# Shaping a nanobody against a Chryseolinea hemoglobin

The target is a hemoglobin from Chryseolinea, or possibly one domain of it.

Target sequence: MKVNVFSRIPMENKHAYEILAEVVPHMKERPGMYFHPVNFNNLRLYMEGFITGLAWGPGEEGNREISRWLGKKVQRGSNVIWTAHVLALANDDEQKAWDLLFHYLEEFLKEKGNPPSKE

Starting nanobody (VHH): QVQLQESGGGLVQAGGSLRLSCTASGRTSNINSMGWFRQAPGKEREFVATVILYNGGTDYADSVKGRFTISRDNAKNTVYLQMNSLKPEDTAVYYCAALELNLDLPDPVKKYWGQGTQVTVSS

A model of the two together, with the target as the first chain:
Amino acid sequence: MKVNVFSRIPMENKHAYEILAEVVPHMKERPGMYFHPVNFNNLRLYMEGFITGLAWGPGEEGNREISRWLGKKVQRGSNVIWTAHVLALANDDEQKAWDLLFHYLEEFLKEKGNPPSKE
Amino acid sequence: QVQLQESGGGLVQAGGSLRLSCTASGRTSNINSMGWFRQAPGKEREFVATVILYNGGTDYADSVKGRFTISRDNAKNTVYLQMNSLKPEDTAVYYCAALELNLDLPDPVKKYWGQGTQVTVSS
């Protein structure tokens, strides 16, 4: 859809950060509307895939950006994707990892100037 | 664009049962999940139950677990809410909801609501 008639169709699309800021509060409140079973492993895989599927600008990729940011935030470099890093920070406690995942994702979005929608 | 039509509401005595239906029409191919919310007078709309259409996975509010069952009939684009052991606090307008996910669109996450159906549980 995006390739045709660029100058003739309003091409104002939500930026990937804006979409994520709108969706994250809803997914946090109602995860069972997005994936099943509701557990940390499915949350992390679904969130990774959702972020990958968004339309990022040239040279941008959300999971990589969040991973880089998290490493700096906690003053510890990591070669693992940010969601796995979160589980490690939670000492493999999945409920704590669940809470930390949303905490760090919301902090990341706030620092990019896109606070999550309160809707 | 998706339209949702609820049916099956009504008046029932406490301890009784009702079955709600919701049929989706229009461009339904990208609906990820359907479910039910309810709103009592003067209160905010609250989650009741949901089902993910492609695998049948369900989730329920704690207040209805064990009493309510959501099911689907994908051939009819319909979901059902079987409500058993009804209590006066279940009295509300019940709204069907659908979550559409299509990452090829500029607004990839859309929520749709039905018009609502009244459920009244008398004591």

The target site combines helical residues, including H15, I19, E22, V23, H26, M33, Y34 and F50, with loop residues such as F35, H36 and L54. All structures and binding outcomes here are computed, not measured.

Numbering is sequential along each chain. Substitutions are always in the nanobody, mostly in its binding loops (CDRs), and their contact partners belong to the target. Each design is built from, and compared with, the best design so far.

## Design 1

Q: In CDR1, N32 hydrogen-bonds to the target's M33 backbone, while L99 in CDR3 rests against M33 and Y34. What do N32L and L99W do?

A: The modelled interface deteriorates sharply, and both are dropped. No reliable pose emerges. Leucine cannot make the side-chain hydrogen bond and tryptophan may be too bulky, but their effects cannot be separated.

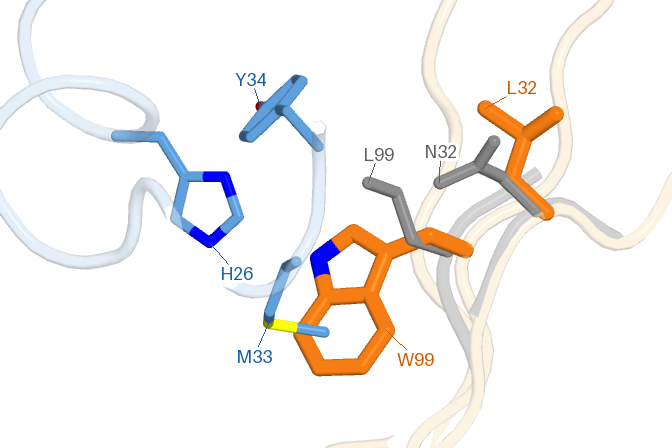
N32L and L99W, laid onto the earlier pose near target H26, M33 and Y34, with old side chains gray, new ones orange and target residues blue. These views use one predicted model apiece and draw its polar contacts as dashes; only those that persist from model to model count as bonds in the text.

## Design 2

Q: V109 in CDR3 touches target V23 and F50. How does V109L fare?

A: It is expected to help and is kept. L109 lies against E22, V23 and H26, and nanobody I52 gains contact with M33 and Y34. Leucine's longer reach probably suits this stretch of helix.

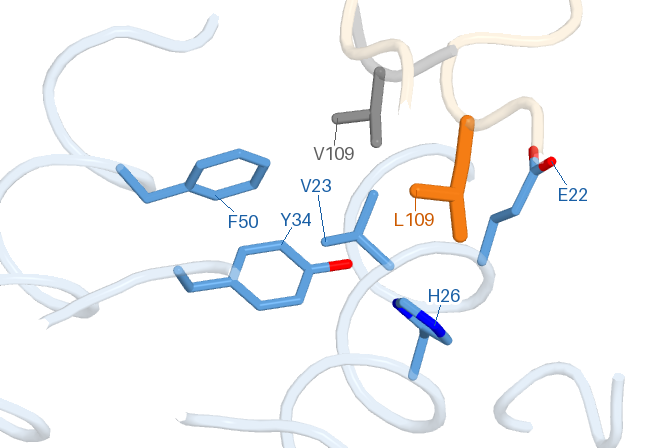
V109L with target E22, V23, H26 and F50.

## Design 3

Q: In CDR3, N102 has no steady partner, L109 meets target E22, V23 and H26, and K111 touches H26. What follows from N102D, L109V and K111Y?

A: Predicted binding is far poorer, with no dependable pose, so none is kept. Undoing the helpful leucine may contribute, though the other substitutions cloud the cause.

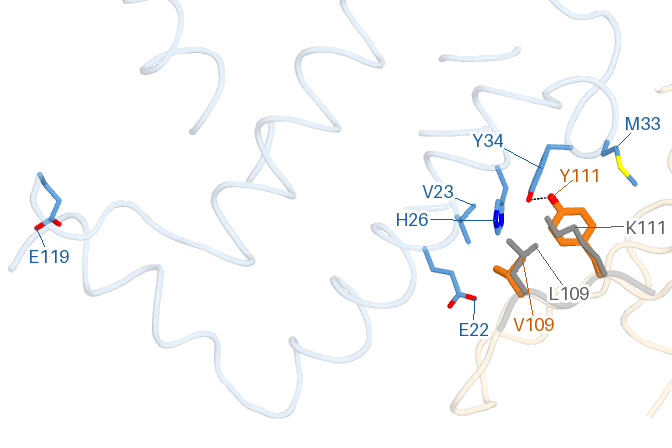
L109V and K111Y with target E22, V23, H26 and M33.

## Design 4

Q: G57 in CDR2 only grazes target H36. What happens with G57R?

A: The modelled interface deteriorates, and glycine stays. The nanobody adopts a different pose, where R57 forms a salt bridge with E18 but nears the like-charged K14. The original arrangement may not accommodate a large side chain here.

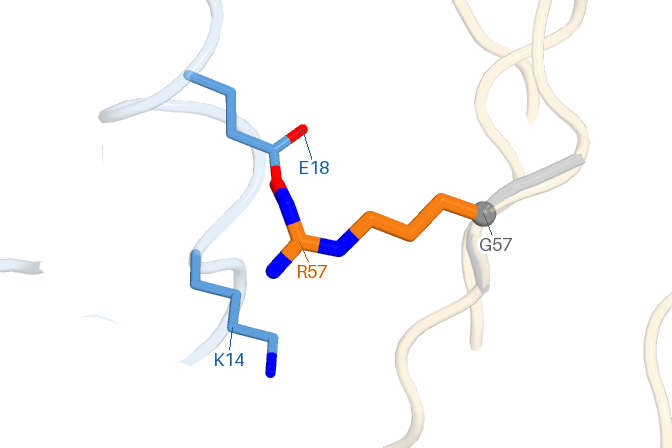
G57R near target K14 and E18, with the old binder laid onto the new pose.

## Design 5

Q: In CDR3, L103 contacts target I19 and F50, and K111 contacts H26. What do L103I and K111Y bring?

A: The modelled interface improves greatly, and both are carried forward. I103 adds L54 to its partners and makes a backbone hydrogen bond to H15. Y111 hydrogen-bonds to H26 and lies against H26 and M33. Better nonpolar fit and new hydrogen bonds plausibly contribute, but the credit cannot be divided.

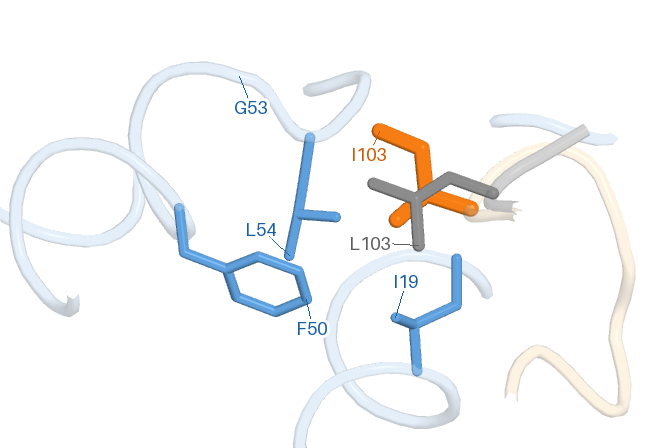
L103I with target I19, F50, G53 and L54.

## Design 6

Q: In CDR3, L101 touches target F50, while I103 engages H15, I19, F50 and L54. How do L101H and I103L compare?

A: They are expected to hurt badly and are discarded. The pose becomes uncertain. A polar histidine may suit F50 poorly, and the altered branching at 103 could also matter.

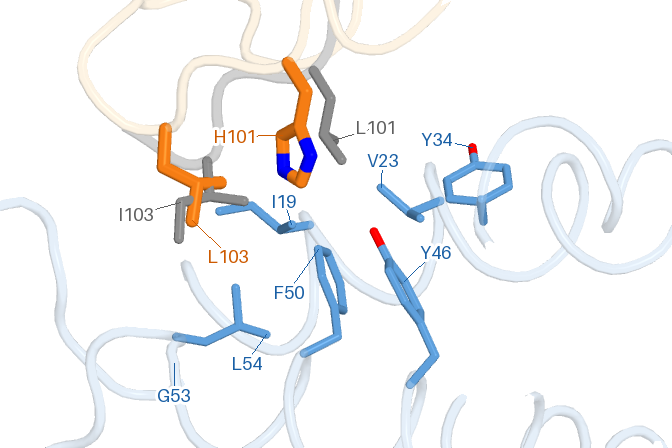
L101H and I103L, laid onto the earlier pose near target I19, F50 and L54.

## Design 7

Q: N32 bonds to the target's M33 backbone. In CDR3, D104 brushes H15 and D107 sits near the like-charged E22. What comes of N32I, D104R and D107R?

A: The modelled interface improves, and all three are kept. I32 rests on Y34, R107 forms a salt bridge with E22, and R104 still only brushes H15. Turning repulsion into attraction is a plausible reason, though no substitution is tested alone.

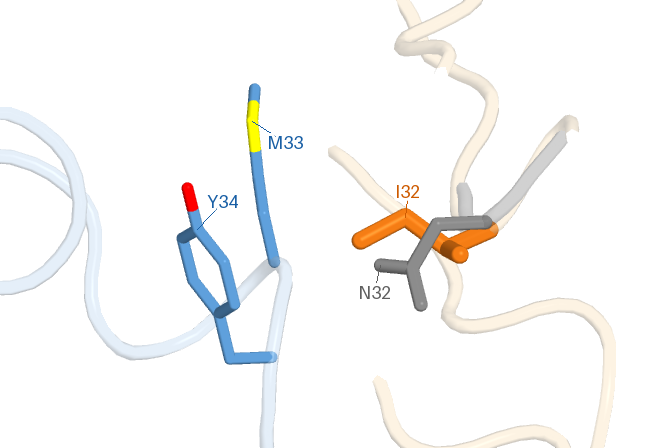
N32I with target M33 and Y34.

## Design 8

Q: L99 now contacts target H26 and M33, and L105 in CDR3 skims H15 and I19. What is the effect of L99Y and L105N?

A: The pair is expected to hurt and is set aside. Y99 adds hydrogen bonds to H26 and Y34, while N105 remains marginal. These contacts do not explain the loss.

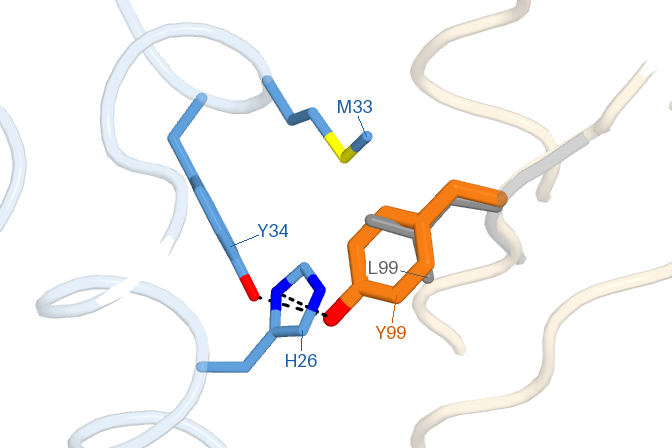
L99Y with target H26, M33 and Y34.

## Design 9

Q: S33 in CDR1 touches target M33 and bonds to its backbone, D59 in CDR2 meets G32, and Y111 engages H26 and M33. What do S33T, D59V and Y111W do?

A: The modelled interface deteriorates severely, so all are rejected. No trustworthy pose is found. Added bulk around M33 is one possible cause.

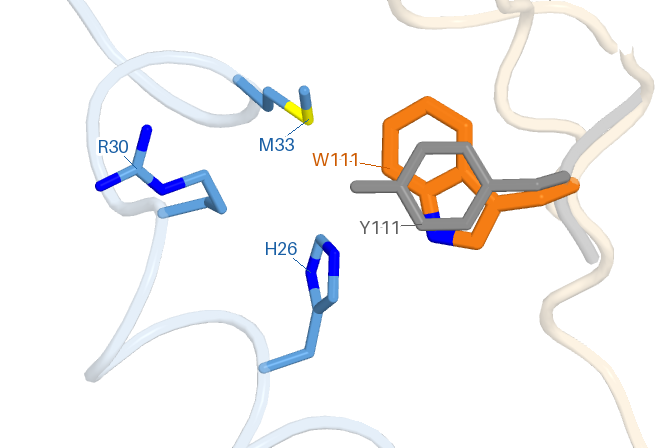
Y111W, laid onto the earlier pose near target H26, R30 and M33.

## Design 10

Q: In CDR3, L99 touches target H26 and M33, I103 engages H15, F50 and L54, and P108 lies against I19, E22 and V23. How do L99Q, I103L and P108Y fare?

A: Predicted binding falls steeply, and none is retained. The model settles on no clear pose. Losing proline's rigidity or leucine's nonpolar surface at 99 might be responsible, as might the change at 103.

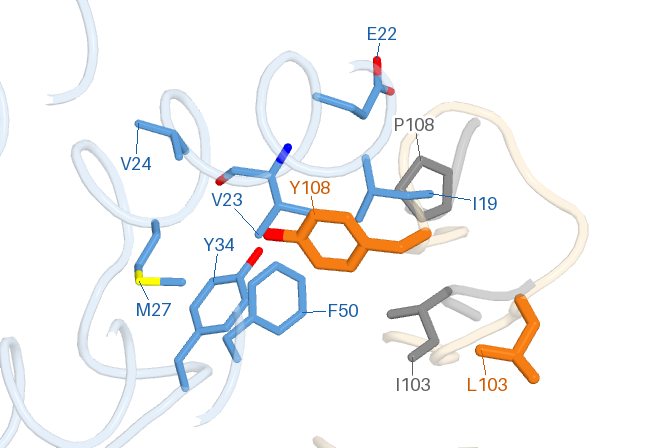
I103L and P108Y, laid onto the earlier pose near target I19, E22, V23 and F50.

## Design 11

Q: I32 rests on target Y34, P106 in CDR3 grazes H15, and Y111 engages H26 and M33. What follows from I32L, P106N and Y111Q?

A: Together they are expected to hurt greatly and are dropped. L32 keeps Y34, but N106 only skims E22 and Q111 hardly reaches H26. The missing tyrosine ring is a likely contributor.

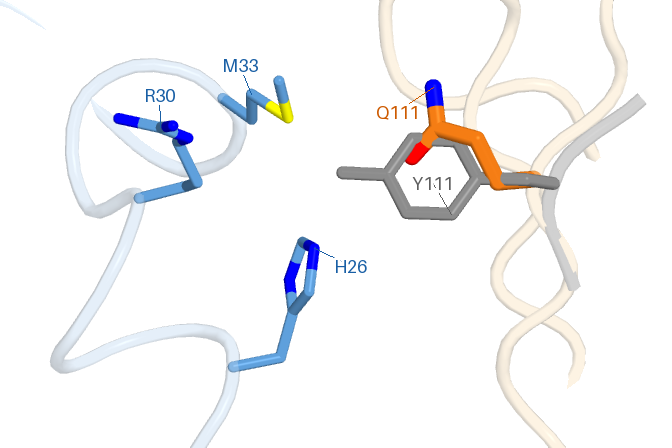
Y111Q with target H26, R30 and M33.

## Design 12

Q: R104 brushes target H15, and L109 contacts E22, V23 and H26. What happens with R104F and L109R?

A: The modelled interface deteriorates markedly, and neither is kept. F104 has no steady partner. R109 gains salt bridges with E22 and E119 but loses V23, suggesting that charge pairing may not replace nonpolar fit here.

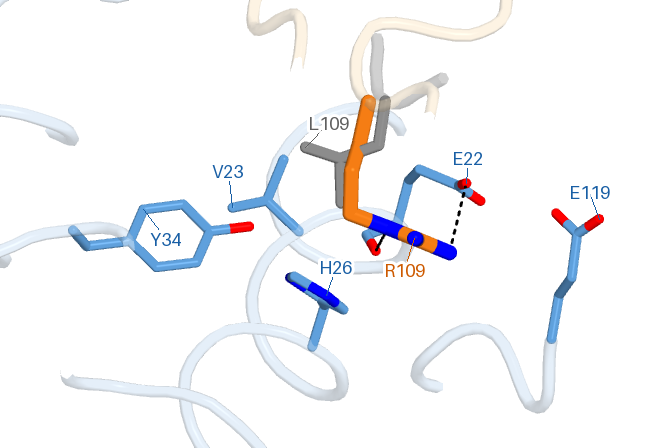
L109R with target E22, V23, H26 and E119.

## Design 13

Q: I103 engages target H15, F50 and L54, L105 skims H15 and I19, and Y111 holds H26 and M33. What do I103L, L105G and Y111T bring?

A: They are expected to hurt and are discarded. L103 touches I19 and F50 but loses L54 and the H15 bond. G105 has no steady contact, and T111 only grazes H26. Any of these losses could matter.

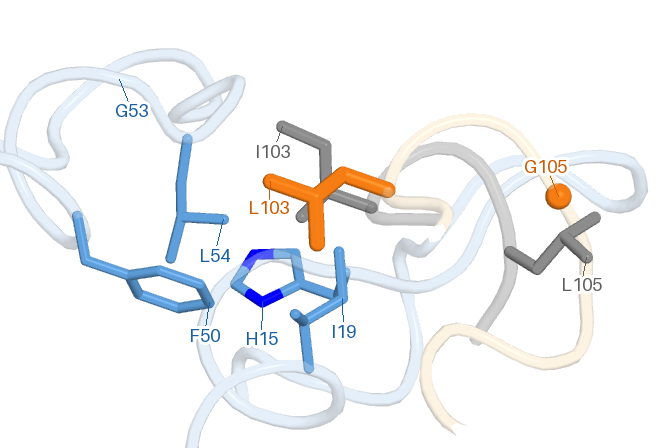
I103L and L105G with target H15, I19, F50 and L54.

## Design 14

Q: G57 lies just within reach of target H36. How does G57I compare?

A: The modelled interface deteriorates sharply, so glycine remains. I57 settles against H36, but nanobody S33, F37 and F47 lose their packing against M33. As with arginine, a side chain here seems to disturb the wider fit.

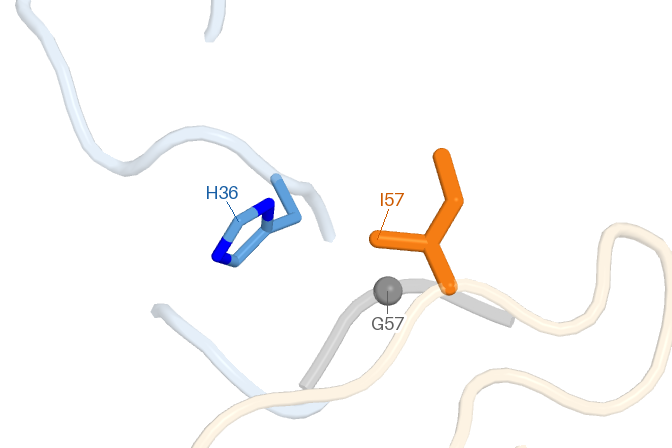
G57I with target H36.

## Design 15

Q: I32 touches target Y34, R104 brushes H15, and Y111 engages H26 and M33. What comes of restoring the starting residues through I32N, R104D and Y111K?

A: Predicted binding is much weaker, and the reversions are rejected. N32 regains its bond to the M33 backbone, D104 has no steady partner, and K111 touches only H26. Losing tyrosine's hydrogen bond and M33 contact probably contributes.

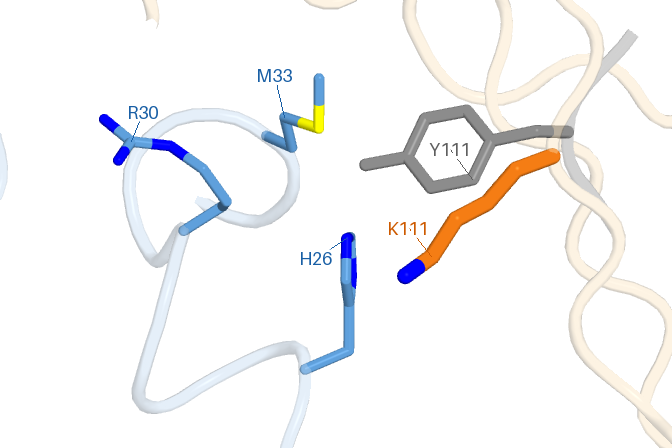
Y111K with target H26, R30 and M33.

## Design 16

Q: Y111 lies against target H26 and M33 and hydrogen-bonds to H26. What does Y111F do?

A: It is expected to hurt, and tyrosine stays. F111 touches the same residues without the hydrogen bond. Since only the hydroxyl is removed, that group appears to be useful.

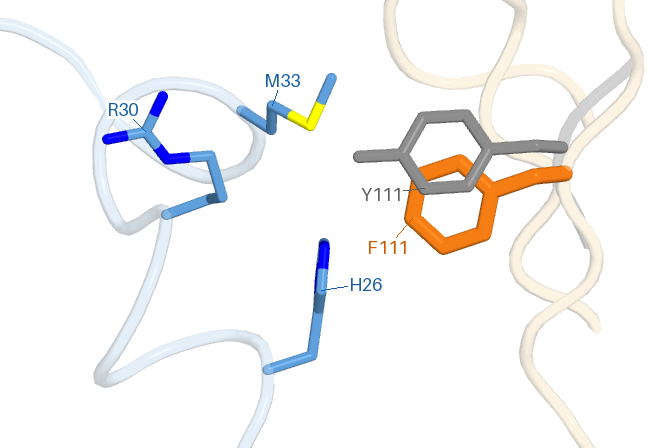
Y111F with target H26, R30 and M33.

## Design 17

Q: In CDR2, T50 touches target M33 and D59 touches G32. How do T50I and D59N fare?

A: The modelled interface holds about level, and neither is adopted. I50 keeps M33, and N59 hydrogen-bonds to H36 and the G32 and F35 backbones. Nanobody S33 and F47 lose packing against M33, which may offset those gains.

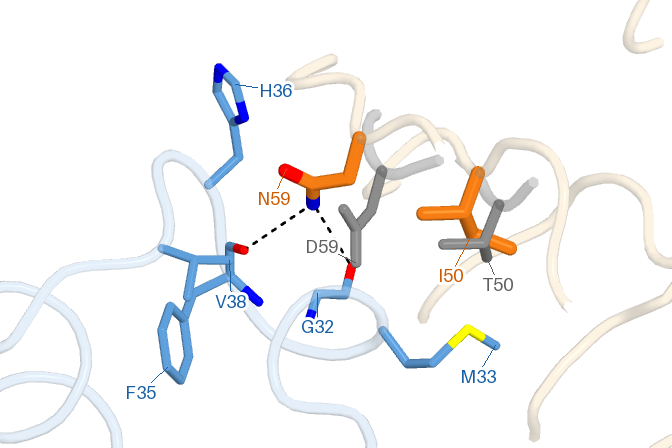
T50I and D59N with target G32, M33, F35 and H36.

## What this target wants

Design 7 is the best overall, with a confidently modelled interface and far better predicted binding than the start. It carries N32I, L103I, D104R, D107R, V109L and K111Y.

Final sequence: QVQLQESGGGLVQAGGSLRLSCTASGRTSNIISMGWFRQAPGKEREFVATVILYNGGTDYADSVKGRFTISRDNAKNTVYLQMNSLKPEDTAVYYCAALELNIRLPRPLKYYWGQGTQVTVSS

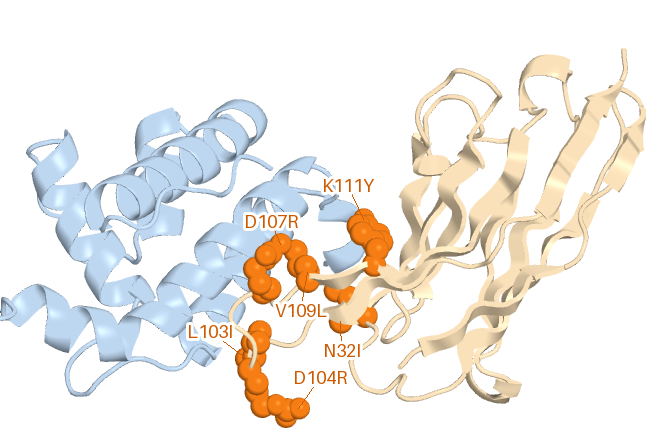
The final complex, with the target pale blue, the nanobody pale orange and side chains that differ from the start as orange spheres.

The predictions favor surrounding target M33 with nanobody S33, F37, F47, T50, I52, L99 and Y111, while I32 covers Y34 and the T58 backbone bonds to H36. In CDR3, they favor nonpolar L101 and I103 against F50, P108 and L109 along the helix around V23, and a positive residue at 107 facing E22.

Single substitutions give the clearest support for leucine at 109, tyrosine with its hydroxyl at 111, and glycine at 57. Other preferences rest on contacts and combined changes. The predictions argue against bulk at 57, and against trading well-fitted nonpolar side chains for extra hydrogen bonds or salt bridges.